The site on this endosialidase from Eubacteriales posed an awkward chemical problem. It was made mostly of β-strands, with charged, polar and hydrophobic side chains mixed together, so a binder had to cover the greasy parts while compensating any polar groups it stripped of water.

The target sequence, which may be one domain of the protein: MKLEKLISAAKGLLNFGDCESVEKQKQEGFELDGNIYNIKSHKEITRLEKNSYLLYESVPGTVVTDFCVGASEVTFTVNGVEPVQVTLGLEPDAEYRLLINSTQVGKVNANHSGKISFSLSFDAGAQKIKMEKK

The starting binder, a 120-residue nanobody: EVQLVESGGGLVQPGGSLRLSCAASGFTSPLLFAAWFRQAPGKEREFVAESIWRSDTDYGASVVGRFTMSRDDSKNTVYLQMNSLRAEDTAVYYCAATKMTTITGTYNYWGQGTLVTVSS

Computed backbone of the complex, before any changes:
């Protein structure tokens, strides 16, 4: 699966990814609300950077829609083929609550580099994610 | 039993290079996060580098451009190539790791460290 554009914005929300291409698809310098985004995506990885910092990554690749970074939460819809490990770039050492399809699945502190990682499968289709700062 | 064992530390002159290794044993899957930290006497532990499985490496500001981290997932081993070493790089270097799991952010495993001394 892949989006018509590798990265786009609608109503201030980001949409990105191509998890079917064998060759890496890249786009740099995508601007939204004063921030610069770089994306690389294909069957093996989807990685979005905001201002040169990791914001979203999945291994293997995914397609992400309605990606929103709010003041205290990150929300998005993600779909893919294989089970994936998702890593988010968040606030270092801060505590977060992960919800998958509105169900709380755990609390965890971001590590010293600001990362939290979690696994997903797509047996039930696209997954809705909320990562809330506590 | 799960273990991380660092090696490769030693005495080196300023401007020199060393390569550290961290061998991970007892894991049934590749490491999700693998990281290097260091602690100099009397100082707080400092982040050096972190590698995410099948992804890029992040570096601490004090070492970017001089240190390169790499992984060999087939051997569950991570490396830290340290170039252009300075006296301020003198520290005990620790390997840390997170195994593949449902949700995580913290390092579950730490090695005992390997000493690097940079002096003229």
């Amino acid at each position: 699966m892949k989006l018509e554009k590798l990265i786009s914005a609608a109503k201030g929300l980001l949409n990105f990814g191509d998890c079917e291409s064998v060759e890496k698809q890249k786009q740099e310098g995508f601007e939204l609300d004063g921030n610069i985004y770089n994306i690389k995506s294909h069957k093996e990885i989807t990685r979005l950077e905001k201002n040169s910092y990791l914001l979203y990554e999945s291994v293997p690749g995914t397609v992400v829609t309605d990606f929103c970074v709010g003041a205290s939460e990150v929300t998005f819809t993600v779909n893919g083929v294989e089970p994936v490990q998702v890593t988010l770039g968040l606030e270092p050492d801060a505590e977060y609550r992960l919800l998958i399809n509105s169900t709380q699945v755990g609390k965890v502190n971001a590590n010293h580099s600001g990362k939290i990682s979690f696994s997903l499968s797509f047996d039930a289709g696209a997954q809705k994610i909320k990562m809330e700062k506590k | 039993e799960v273990q991380l064992v660092e090696s490769g530390g030693g005495l080196v002159q300023p401007g020199g290079s060393l390569r550290l290794s961290c061998a991970a044993s007892g894991f049934t899957s590749p490491l999700l996060f693998a990281a290097w930290f260091r602690q100099a006497p009397g100082k707080e532990r400092e982040f050096v580098a972190e590698s995410i499985w099948r992804s890029d490496t992040d570096y601490g500001a004090s070492v970017v451009g001089r240190f390169t981290m790499s992984r060999d997932d087939s051997k569950n081993t991570v490396y830290l190539q340290m170039n252009s070493l300075r006296a301020e790089d003198t520290a005990v270097y620790y390997c840390a790791a997170t195994k593949m799991t449902t949700i995580t952010g913290t390092y579950n495993y730490w090695g005992q460290g390997t000493l690097v001394t940079v002096s003229s």

Numbering runs sequentially along each chain and follows no antibody scheme. All structures and binding outcomes here were predicted by computer, and none was measured. Each variant was built on the best design so far, the baseline, and compared with it.

The first variant combined D58N in CDR2 with G105K in CDR3, and computed binding went down. One edit removed a negative charge, and the other put a long, positive side chain where there had been none. Neither this variant nor the start could be placed reliably on the target, so no contact explained the drop.

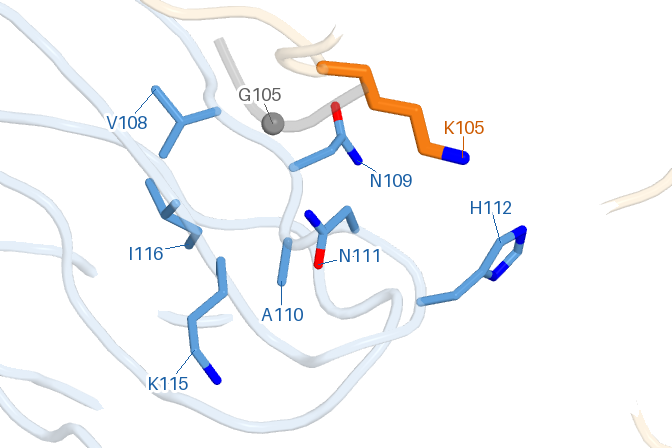
G105K near target Val108, Asn111 and Lys115, with the old side chain in gray, the new one in orange and target residues in blue. In every panel, a dashed line is a polar contact in that particular model; the text follows the consensus of the predictions, so the two can differ.

E50R in CDR2 with T106L in CDR3 also had a negative predicted effect. The pair reversed a charge and replaced a small hydroxyl-bearing side chain with a hydrophobic one, but the binding geometry remained too uncertain to interpret.

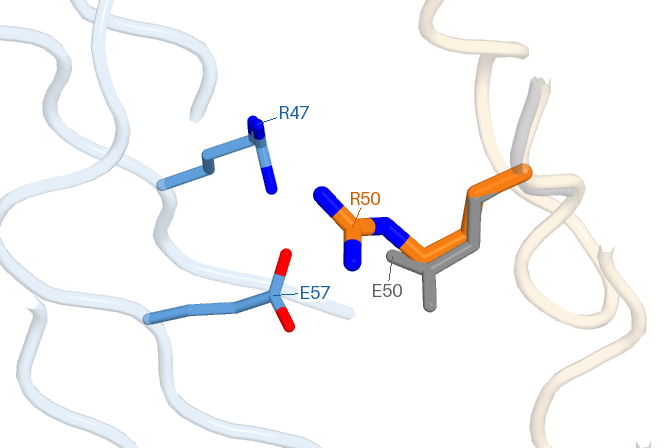
E50R with target Arg47 and Glu57, the old binder superimposed on the new pose.

The variant carrying F33L in CDR1 and D56E in CDR2 was predicted to bind worse. It gave up an aromatic ring and lengthened an acidic side chain by one carbon, again without a dependable model of the complex.

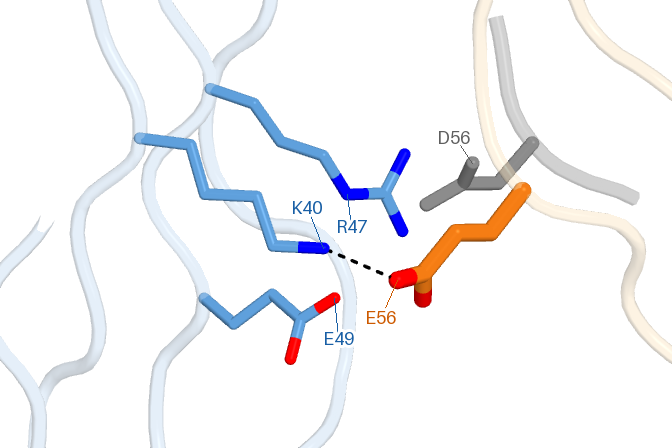
D56E beside target Lys40, Arg47 and Glu49.

With F33I in CDR1 and T101I in CDR3, computed binding fell. Both positions became branched and purely aliphatic, and the nanobody still had no settled position on the target.

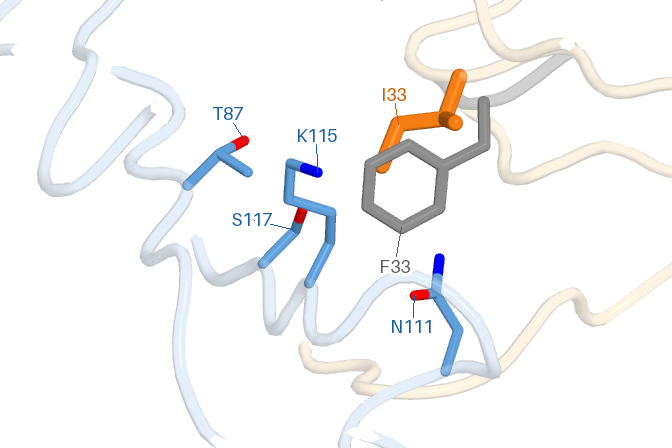
F33I among target Thr87, Asn111, Lys115 and Ser117.

T104Y, a lone CDR3 edit, had a negative predicted effect. A large aromatic side chain offered more surface to bury, yet no trustworthy interface emerged, and the start remained the baseline.

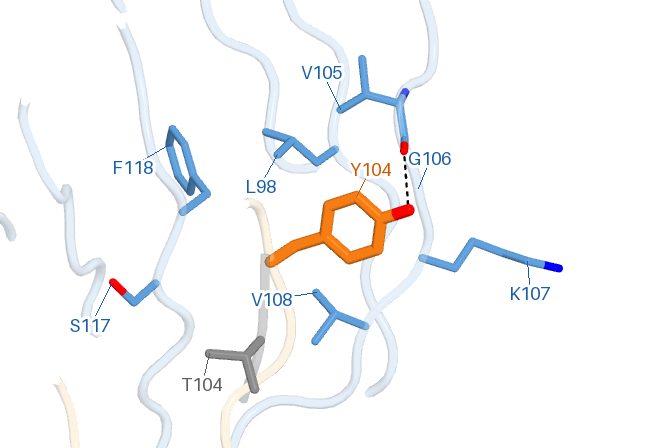
T104Y near target Leu98, Val108, Ser117 and Phe118.

Next came T102Y and I103L in CDR3, and computed binding went up. The complex could now be modelled with confidence. Binder Tyr102 hydrogen-bonded to target Ser119 backbone to backbone, while binder Leu103 rested against target Gly106 and Val108. This suggested that CDR3 had lined up along a target strand, with the leucine covering a hydrophobic patch next door. Both edits removed β-branching, which may have helped the loop fit, but neither could be credited separately. Both were carried forward.

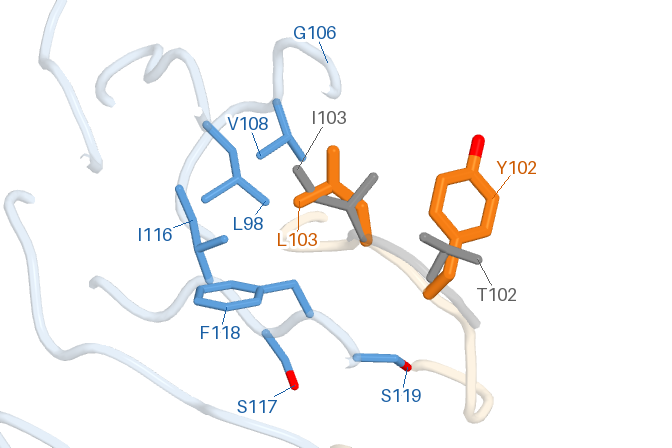
T102Y and I103L with target Leu98, Gly106, Val108 and the stretch from Ile116 to Ser119.

On that new baseline, D58V in CDR2 with T106R in CDR3 sent computed binding sharply down. Binder Asp58 had formed salt bridges with target Arg47 and Lys115, whereas binder Thr106 had only grazed target Asn109 and Asn111. After the edits, the binder could no longer be placed reliably. Valine cannot pair with those positive charges, which made the lost carboxylate a plausible cause, though the bulky new arginine may have contributed.

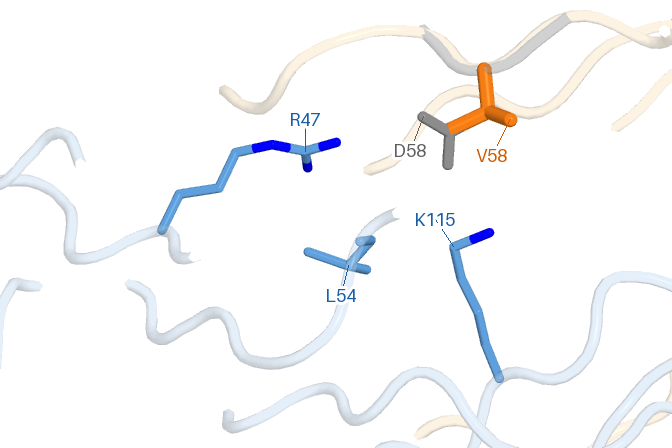
D58V with target Arg47, Leu54 and Lys115, the variant superimposed on the earlier design's pose.

T101N and N108D, both in CDR3, gave a variant that was predicted to bind better. Binder Asn101 kept the hydrogen bond that the threonine's backbone had made to target Gln85, and binder position 108 had no consistent contact as either Asn or Asp. The differences lay elsewhere: binder Tyr102 now met target Val105, and binder Leu103 reached target Leu98. Binder Gly105 lost its backbone-to-backbone pairing with target Asn111, though its backbone still hydrogen-bonded to that residue. The loop may have settled more snugly on the hydrophobic patch, but the edited residues' own contacts did not explain the gain. Both edits joined the baseline.

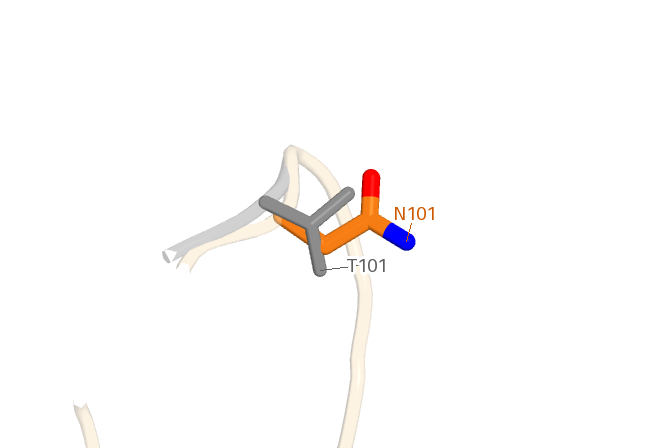
T101N, with no target residue close enough to be drawn.

For L32P in CDR1 with G105L in CDR3, the predicted effect was strongly negative. Binder Leu32 had lightly brushed target Gln85 and Ser117, and binder Gly105 had supplied the backbone bond to target Asn111. No reliable arrangement survived the edits. Proline restricts the backbone and removes its amide hydrogen, while leucine needs room that glycine does not, so either edit could have distorted its loop.

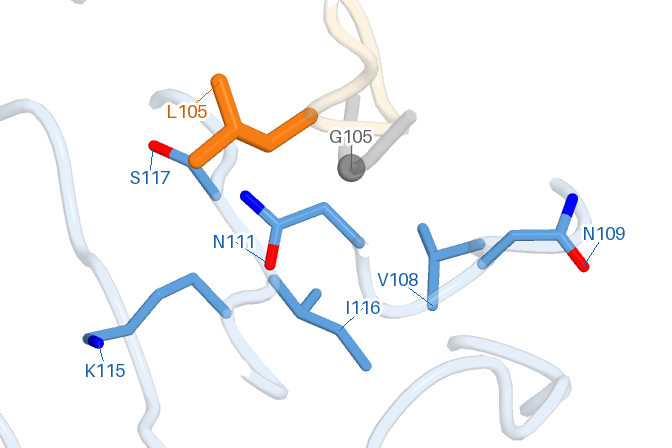
G105L near target Val108, Asn109, Asn111 and Ile116.

F33I was then tried alone, and computed binding dropped steeply. In the baseline, this CDR1 phenylalanine lay against target Thr87 and Lys115; with isoleucine, the placement of the whole binder became uncertain. A flat ring can cover a threonine methyl group and the hydrocarbon stem of a lysine, and the shorter, branched side chain probably could not span that surface.

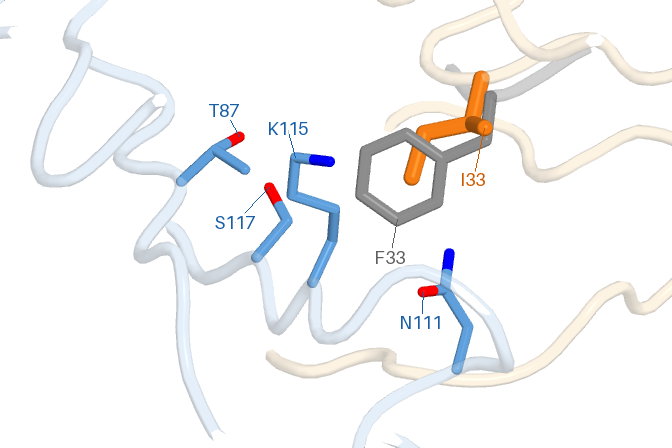
F33I facing target Thr87, Asn111, Lys115 and Ser117.

The variant with M100A and Y102G in CDR3 was predicted to bind much worse. Binder Met100 had leaned on target Gln85, and alanine kept no lasting contact. Binder Gly102 lost both the tyrosine's packing against target Val105 and its backbone pairing with target Ser119. Its backbone bonded to target Gln85 instead, while binder Asn101 lost its own bond there. New contact between binder Phe33 and target Ser117 did not make up the difference. Removing two large side chains probably let the loop slip, though the blame could not be divided.

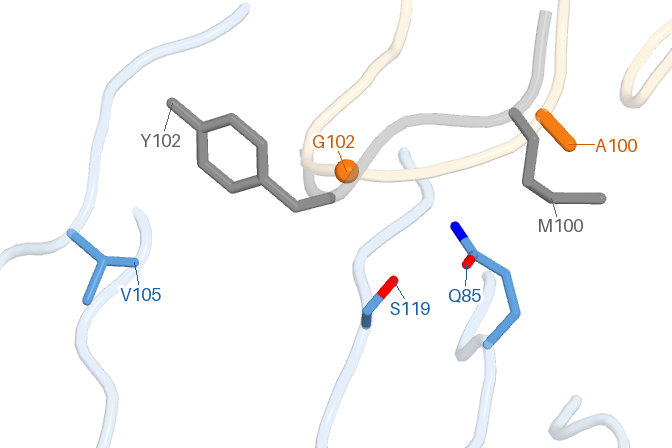
M100A and Y102G with target Gln85, Val105 and Ser119.

When L32V in CDR1 was paired with G105P in CDR3, computed binding went far down. The baseline had offered only glancing contact at binder Leu32, plus the bond from binder Gly105 to target Asn111, and the variant gave no dependable complex. A rigid proline could have forced CDR3 out of shape, although the shorter side chain at position 32 could not be ruled out as a cause.

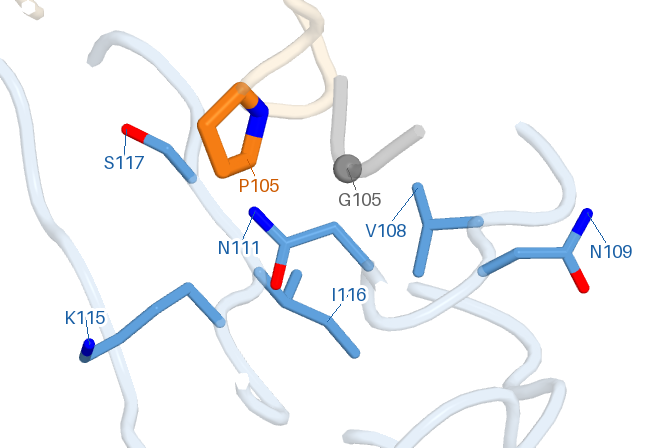
G105P near target Val108, Asn109, Asn111 and Ile116.

S55G in CDR2 had a positive predicted effect. Binder Ser55 had hydrogen-bonded to target Arg47 and Glu57, whereas glycine merely skimmed target Ile45, Glu57 and Val59. In exchange, packing appeared elsewhere: binder Phe33 against target Ser117, binder Glu50 against target Lys115, and binder Ile52 against target Thr87. Exposed hydrogen bonds often earn little because water competes for them, and the smaller, more flexible glycine may have let its neighbours sit closer. The edit was kept.

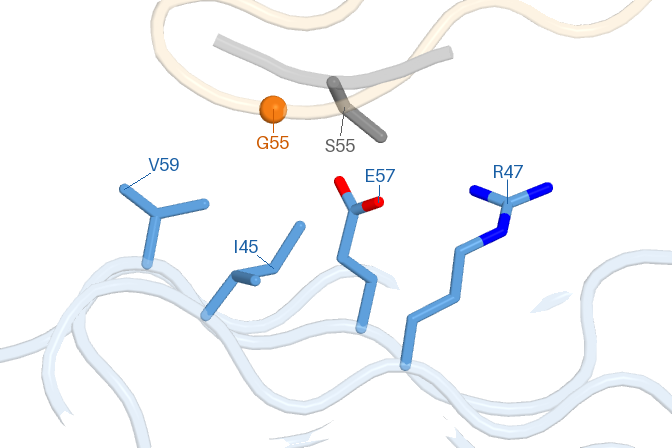
S55G beside target Ile45, Arg47, Glu57 and Val59.

K99R in CDR3 left computed binding essentially unchanged. Neither lysine nor arginine made a persistent contact with the target, and the positive charge was preserved, so the interface probably had little to respond to. The baseline retained Lys99.

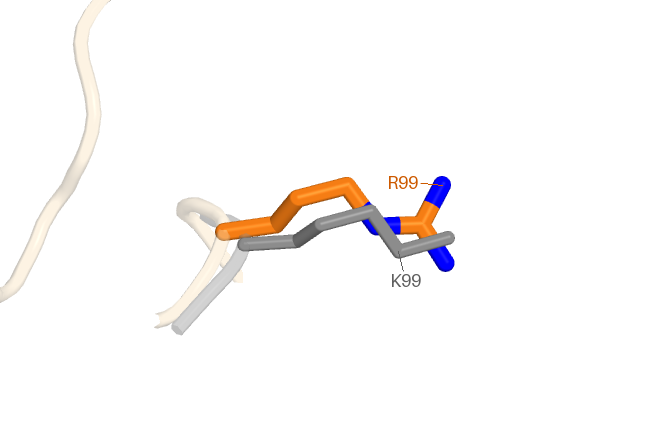
K99R, with no target residue near enough to appear.

F33L, this time on its own, had a strongly negative predicted effect. Binder Phe33 had by now covered target Thr87, Lys115 and Ser117, and with leucine the complex could no longer be modelled reliably. Together with the isoleucine result, this suggested that being hydrophobic was not enough here, and that the ring's size or flatness mattered.

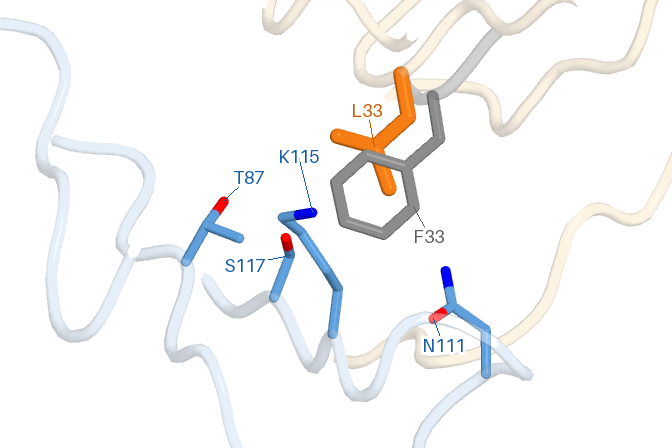
F33L among target Thr87, Asn111, Lys115 and Ser117.

With Y102I and L103I in CDR3, the nanobody was predicted to bind far worse. The local contacts looked largely intact: binder Ile102 kept the backbone pairing with target Ser119, and binder Ile103 still touched target Leu98 and Val108, trading target Gly106 for Phe118. On either side, however, binder Asn101 lost its bond to target Gln85, and binder Gly105 lost the backbone-to-backbone bond with target Asn111 that the baseline had regained. Two adjacent β-branched residues may have shifted the loop enough to disturb both flanks, though neither edit was tested alone.

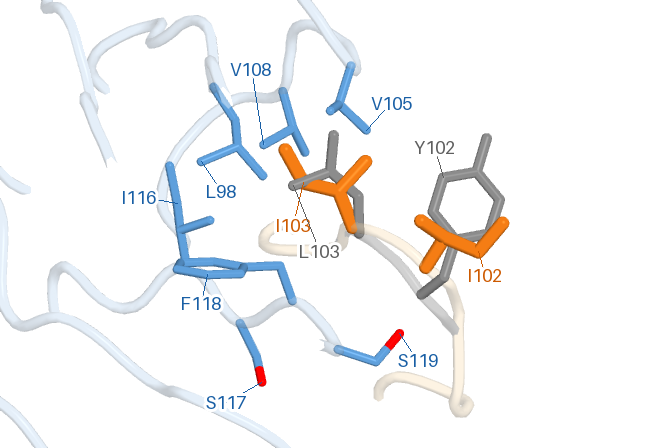
Y102I and L103I with target Leu98, Val105, Val108, Phe118 and Ser119.

The best design overall therefore carried S55G, T101N, T102Y, I103L and N108D. It was predicted to bind far better than the start, and its interface was modelled with confidence.

Its sequence: EVQLVESGGGLVQPGGSLRLSCAASGFTSPLLFAAWFRQAPGKEREFVAESIWRGDTDYGASVVGRFTMSRDDSKNTVYLQMNSLRAEDTAVYYCAATKMNYLTGTYDYWGQGTLVTVSS

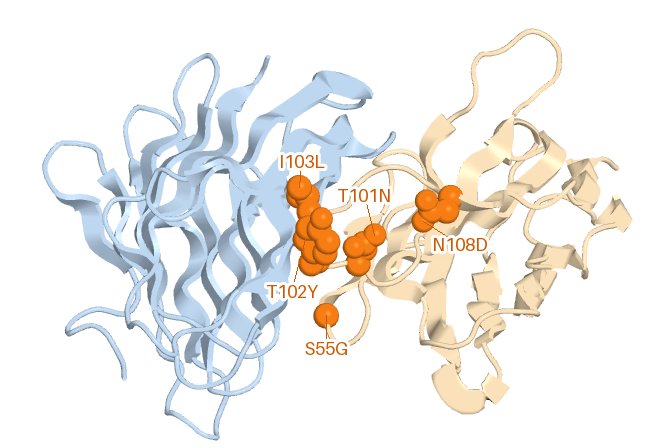
The whole final complex, with the target in pale blue, the binder in pale orange and the side chains that differ from the start as orange spheres.

For this target, the predictions favored a CDR3 that gripped through its backbone, with binder Asn101, Tyr102, Thr104 and Gly105 bonding to target Gln85, Ser119, Ser117 and Asn111, respectively. Tyrosine followed by leucine was the best combination tried at binder positions 102 and 103, with the leucine covering target Leu98, Gly106 and Val108. The clearest single side-chain preference was for aromatic Phe33 in CDR1, lying over target Thr87, Lys115 and Ser117.

In CDR2, the favored design had glycine at position 55 and acidic side chains facing the target's basic ones: binder Glu50 paired with Lys115, binder Asp56 with Lys40, and binder Asp58 with Arg47 and Lys115. The modelled interface also extended to the framework, where binder Phe37, Arg45 and Trp110 joined CDR3's Tyr107 around target His112, though no edit probed those contacts.

The predictions argued most directly against replacing binder Phe33 with leucine or isoleucine. On the less certain evidence of paired edits, they also discouraged removing the charge at binder position 58, stripping the large side chains from 100 and 102, putting β-branched residues at both 102 and 103, and replacing Gly105 with something bulky or rigid.